# Shaping an antibody Fv against bacterial dihydroorotate dehydrogenase

The starting design is an antibody Fv that sits with both chains against bacterial dihydroorotate dehydrogenase.

Target: MSVLIVGGDKLGKIPERLSKCGFSCIKHVSGRKCQNCRVDQRTDMVLVLTDYVGHNLCEVVKSKAKEKEIPVLFSRRSWSNIYKKLNFCGFLN

Starting design: VH: QVQLQESGPGLVKPSETLSLTCTVSGSSISGSFWHWVRQPPGKGLEGLGVINPNGRTHYNSALMSRVTISKDNSKSQVSLKMSSLTAADTAVYYCARDFVLSADDVWGQGTTVTVSS VL: DIQMTQSPSSLSASLGDRVTISCSASQGIDYDLNWYQQKPDGTVKLLIYYANRLESGVPSRFSGSGSGTDYTLTISSLQPEDIATYYCQQWYQRVYTFGGGTKLEIK

With each chain numbered sequentially, heavy-chain Phe99, Val100 and Leu101 cover a patch around target Ile70, Leu73 and Phe74. Light-chain aspartates pair with target Arg76, Lys84 and Lys85. Every structure and outcome here is a computed prediction, with no binding measurements behind it.

## Heavy-chain R56L, light-chain D30L and D32I

Heavy-chain Arg56 only grazes the target, while light-chain Asp30 forms a salt bridge with target Arg76, and Asp32 with Lys84 and Lys85. What if all three become hydrophobic?

The mutant is predicted to impair binding severely, and no reliable pose emerges. Lost charge pairing is a likely cause.

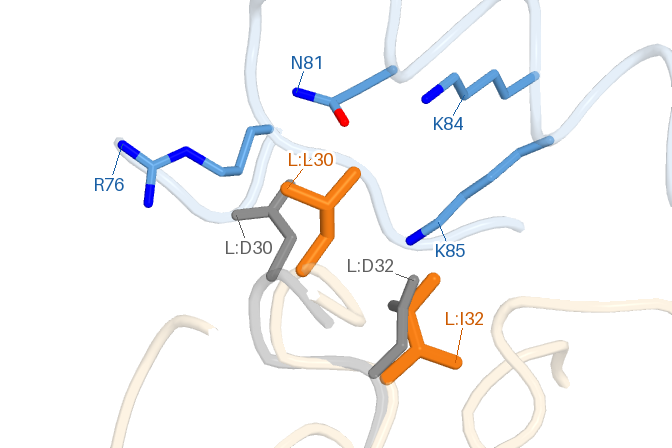
Light-chain D30L and D32I, old side chains gray and new ones orange, with target Arg76, Asn81, Lys84 and Lys85 in blue. In every panel, a dashed line is a polar contact in that particular model; the text counts only contacts that most of the models share.

## Heavy-chain P53I

Pro53 in CDR-H2 has no lasting contact with the target. How does isoleucine fare?

It outperforms proline in silico and enters the parent sequence. Ile53 rests against target Pro71 and Phe91, and this nonpolar contact probably outweighs a lost hydrogen bond from heavy-chain His58 to the backbone of target Phe88.

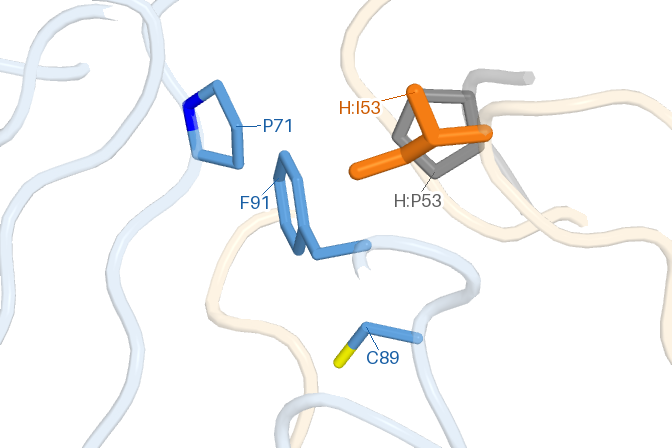
Heavy-chain P53I with target Pro71, Cys89 and Phe91.

## Heavy-chain I53V, light-chain D30Y and Y49G

Heavy-chain Ile53 touches target Pro71 and Phe91, light-chain Asp30 pairs with target Arg76, and light-chain framework Tyr49 covers target Lys62 and Phe74. What do valine, tyrosine and glycine do?

They are expected to hurt badly. The Fv cannot be placed with confidence, perhaps because a charge and considerable packing surface disappear together.

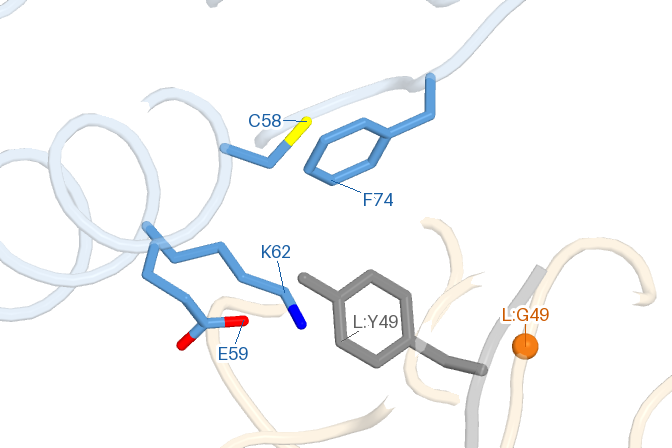
Light-chain Y49G with target Cys58, Glu59, Lys62 and Phe74.

## Light-chain Y96F

Tyr96 in CDR-L3 leans on target Phe88. Does its hydroxyl matter?

Predicted binding hardly moves, so tyrosine stays. Phenylalanine makes the same contact, suggesting that the ring suffices.

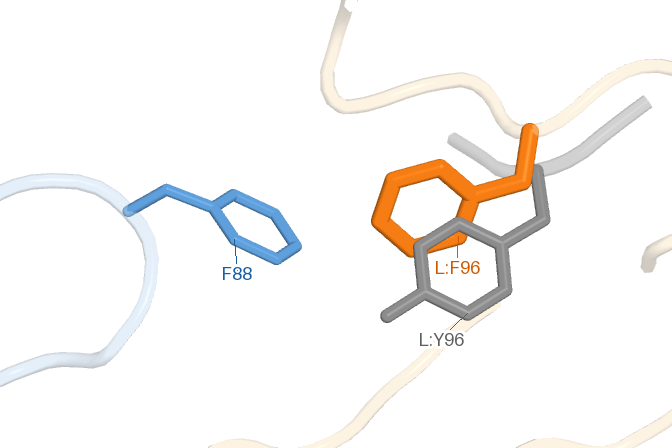
Light-chain Y96F beside target Phe88.

## Heavy-chain F99E and D105T, light-chain Y50F

In CDR-H3, Phe99 lies against target Ala65, Lys66, Glu69 and Ile70, and Asp105 pairs with that lysine. Light-chain Tyr50 hydrogen-bonds to target Thr50. What follows from swapping all three?

This mutant underperforms by a wide margin in silico. Glu99 and Thr105 find no stable partners, while Phe50 touches target Thr50 and Phe74 without the hydrogen bond. Trading the Phe99 ring for a charge may be costly, though no swap is isolated.

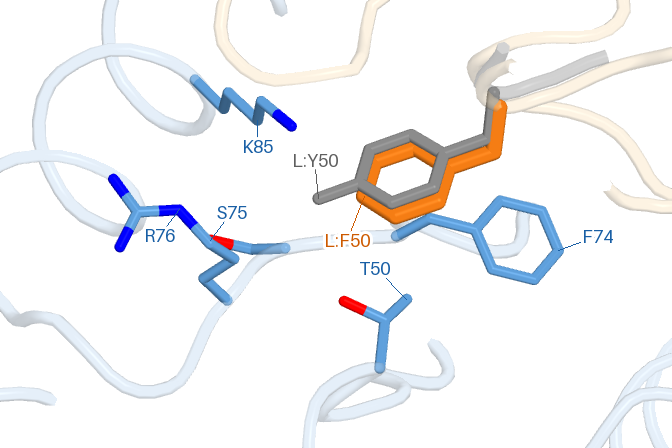
Light-chain Y50F with target Thr50, Phe74 and Arg76.

## Light-chain R94D

Arg94 in CDR-L3 touches target Phe88. What does reversing its charge do?

The swap is expected to be neutral and is set aside. Aspartate still meets Phe88, so charge seems unimportant here.

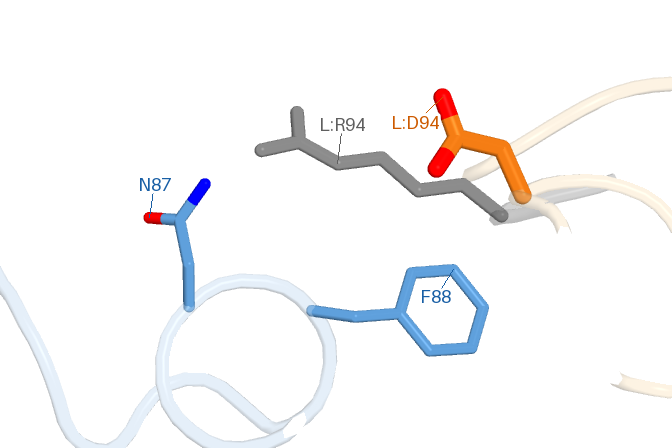
Light-chain R94D with target Asn87 and Phe88.

## Heavy-chain I53Q and V100L, light-chain Y49R

Heavy-chain Ile53 meets target Pro71 and Phe91, while heavy-chain Val100 and light-chain Tyr49 share target Lys62 and Phe74. How do glutamine, leucine and arginine compare?

Together they are predicted to impair binding greatly. Gln53 bonds to the backbone of target Cys89, Leu100 shifts to that cysteine, and Arg49 disengages. Giving up the earlier packing plausibly explains the decline.

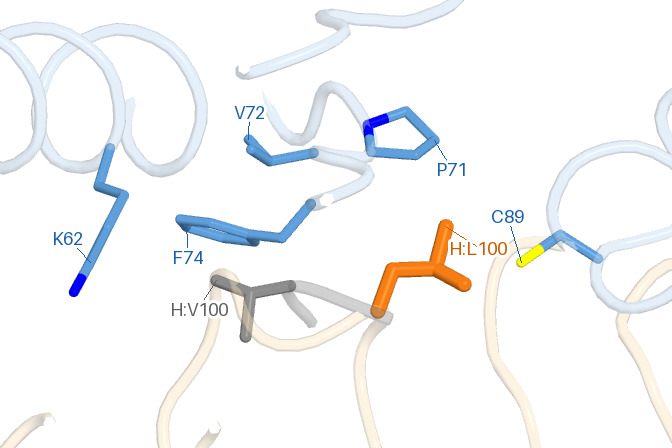
Heavy-chain V100L with target Lys62, Phe74 and Cys89.

## Heavy-chain S28Q

Ser28 in CDR-H1 hydrogen-bonds to target Glu69. What about a longer polar side chain?

The mutant roughly ties in silico, leaving the parent sequence unchanged. Gln28 only brushes Glu69, which suggests the bond contributes little.

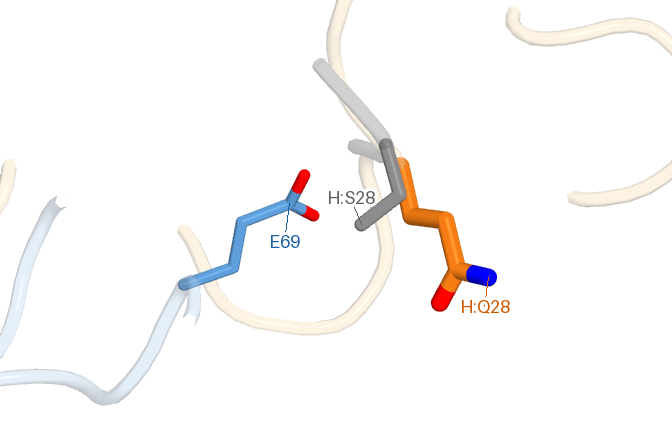
Heavy-chain S28Q beside target Glu69.

## Heavy-chain L101F

Leu101 in CDR-H3 nestles among target Pro71, Val72, Leu73 and Cys89. How does a ring fare there?

It is expected neither to help nor to hurt, and leucine stays. Phe101 contacts target Pro71, Cys89 and Phe91, apparently exchanging one hydrophobic fit for another.

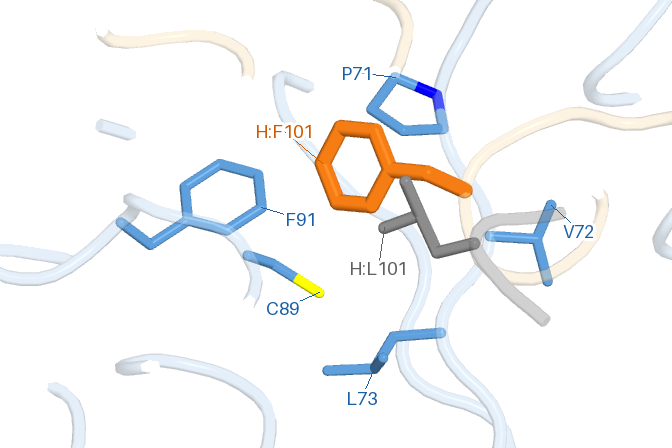
Heavy-chain L101F with target Pro71, Val72, Leu73, Cys89 and Phe91.

## Heavy-chain S28D

What if Ser28, the hydrogen-bond partner of target Glu69, becomes acidic?

Binding is predicted to stay about level, and serine remains. Asp28 scarcely reaches Glu69, perhaps avoiding much repulsion. Target Lys66 switches its salt bridge from heavy-chain Asp105 to Asp104.

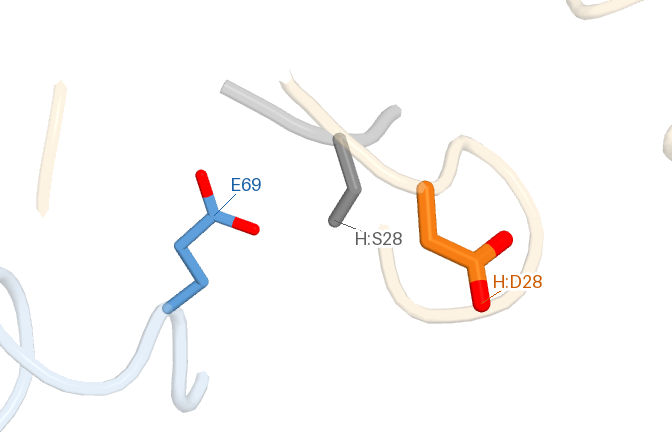
Heavy-chain S28D beside target Glu69.

## Heavy-chain V100L, light-chain W91T and R94E

Heavy-chain Val100 contacts target Lys62 and Phe74, while light-chain Trp91 and Arg94 touch target Lys85 and Phe88, respectively. What comes of changing them together?

The mutant underperforms the parent sequence in silico. Leu100 keeps only Lys62, Thr91 loses steady contact, and Glu94 stays on Phe88. Since an acid at position 94 is tolerated alone, packing lost at the other two sites is the likelier cause.

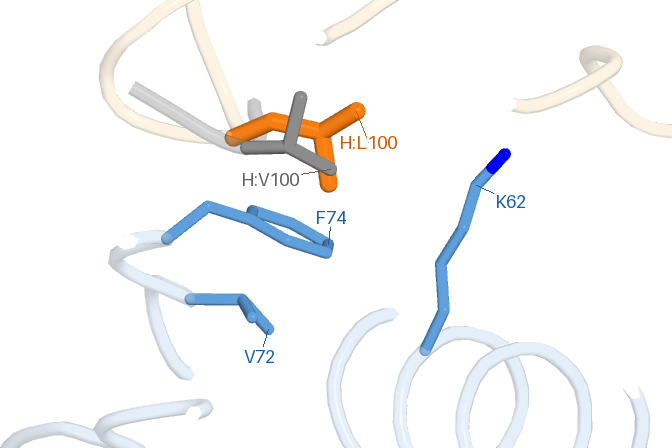
Heavy-chain V100L with target Lys62, Val72 and Phe74.

## Light-chain Y92F

Tyr92 in CDR-L3 lies along target Lys84 and hydrogen-bonds to it through its own backbone. What does removing the hydroxyl change?

Very little, by prediction, so the swap is not kept. Phe92 preserves both interactions, neither of which appears to need the hydroxyl.

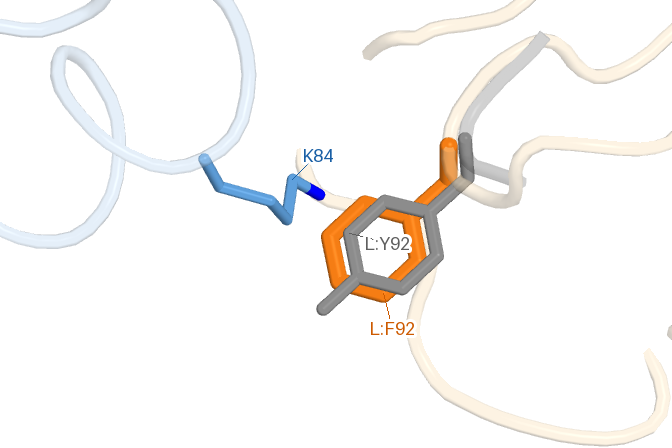
Light-chain Y92F beside target Lys84.

## Heavy-chain S32F, F33L and N54S

In CDR-H1, Ser32 lacks a steady partner and Phe33 touches target Phe88 and Cys89. Asn54 in CDR-H2 bonds to the backbone of target Gly90. How does this trio of swaps fare?

It is predicted to improve binding and joins the parent sequence. Phe32 reaches target Glu69 and Pro71, Leu33 keeps both neighbours, and Ser54 touches Gly90 without the bond. Heavy-chain Ile53 also gains a backbone-to-backbone hydrogen bond with target Cys89. A closer fit of these loops may be responsible, but the credit belongs to the set.

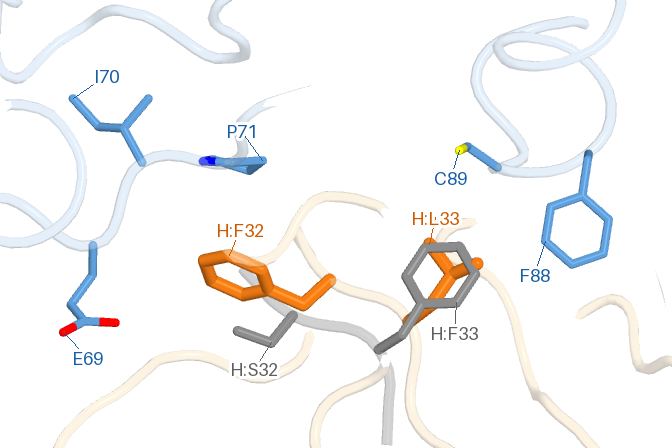
Heavy-chain S32F and F33L with target Glu69, Pro71, Phe88 and Cys89.

## Light-chain S56K

The backbone of Ser56 in CDR-L2 hydrogen-bonds to target Glu59. What does lysine do here?

It makes no clear difference in silico and is left out. Lys56 merely skims target Glu59 and Ser63, with no salt bridge, so its charge probably goes unused.

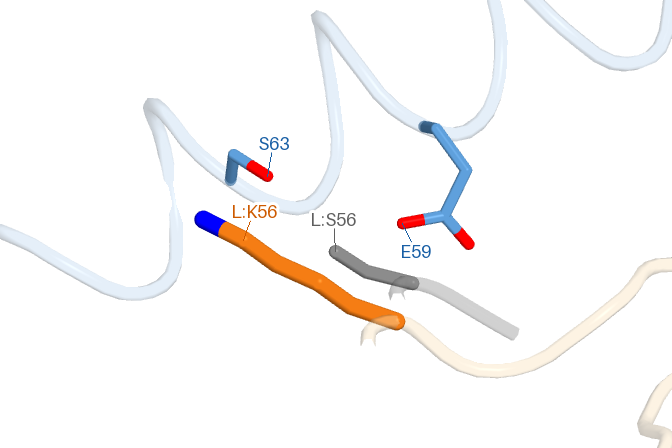
Light-chain S56K with target Glu59 and Ser63.

## Heavy-chain G31K, light-chain R53Y and R94D

Heavy-chain Gly31 grazes target Pro71. Light-chain Arg53 bonds to the backbones of target Thr50 and Val53 and touches Gly54 and His55, while light-chain Arg94 meets target Phe88. What happens when all three change?

The combination is expected to help and is carried forward. Lys31 settles against Pro71, Tyr53 keeps the Val53 bond while resting on target His55 and Cys58, and Asp94 hardly meets Phe88. R94D alone is neutral in an earlier parent sequence, so the new Lys31 and Tyr53 packing is the likelier source.

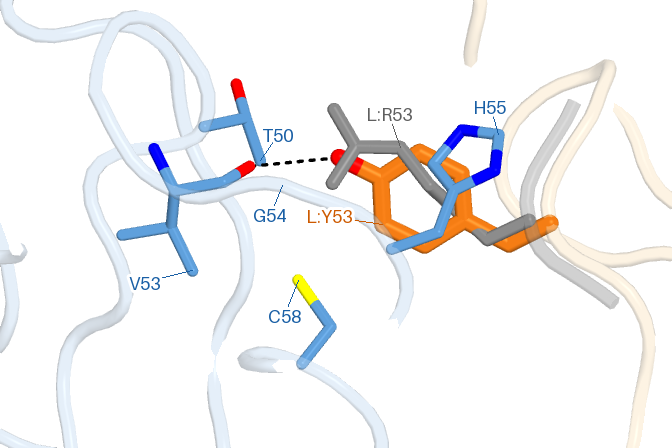
Light-chain R53Y with target Thr50, Val53, Gly54, His55 and Cys58.

## The resulting design

The best design carries heavy-chain G31K, S32F, F33L, P53I and N54S with light-chain R53Y and R94D. It far outperforms the start in silico, and its interface is confidently predicted.

Final sequence: VH: QVQLQESGPGLVKPSETLSLTCTVSGSSISKFLWHWVRQPPGKGLEGLGVINISGRTHYNSALMSRVTISKDNSKSQVSLKMSSLTAADTAVYYCARDFVLSADDVWGQGTTVTVSS VL: DIQMTQSPSSLSASLGDRVTISCSASQGIDYDLNWYQQKPDGTVKLLIYYANYLESGVPSRFSGSGSGTDYTLTISSLQPEDIATYYCQQWYQDVYTFGGGTKLEIK

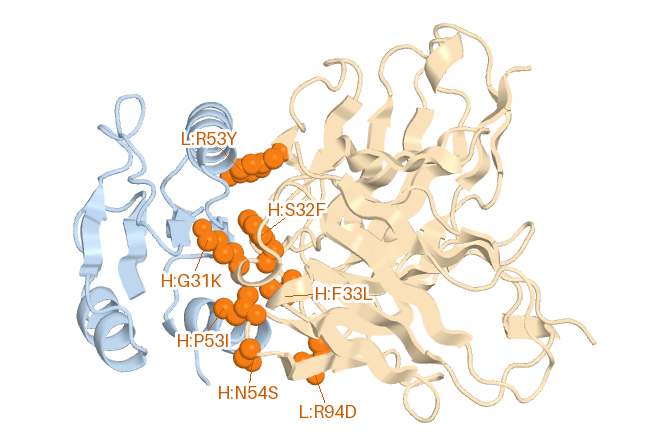
The final complex, with the target pale blue, the binder pale orange and side chains that differ from the start as orange spheres.

## What does this target want from a binder?

The predictions favor hydrophobic coverage of target Pro71, Phe88, Cys89 and Phe91, supplied by heavy-chain Phe32, Leu33, Ile53 and Leu101, the last two adding backbone hydrogen bonds. Only Ile53 has its benefit shown by a single swap. Around target Phe74, they favor aromatic rings at heavy-chain 99 and light-chain 49, with light-chain tyrosines 50 and 53 extending the interface to target Thr50 and His55.

The target's basic residues suit acidic partners: light-chain Asp30 for Arg76, Asp32 for Lys85 and Glu55 for Lys62, and heavy-chain Asp104 for Lys66.

Heavy-chain 28 and light-chain 94 tolerate change, and light-chain 92 and 96 can spare their hydroxyls. The predictions disfavor combinations that remove light-chain Asp30 and Asp32, or that replace packing residues such as heavy-chain Ile53 and Phe99 or light-chain Tyr49 with polar or tiny ones, although those warnings all rest on grouped swaps.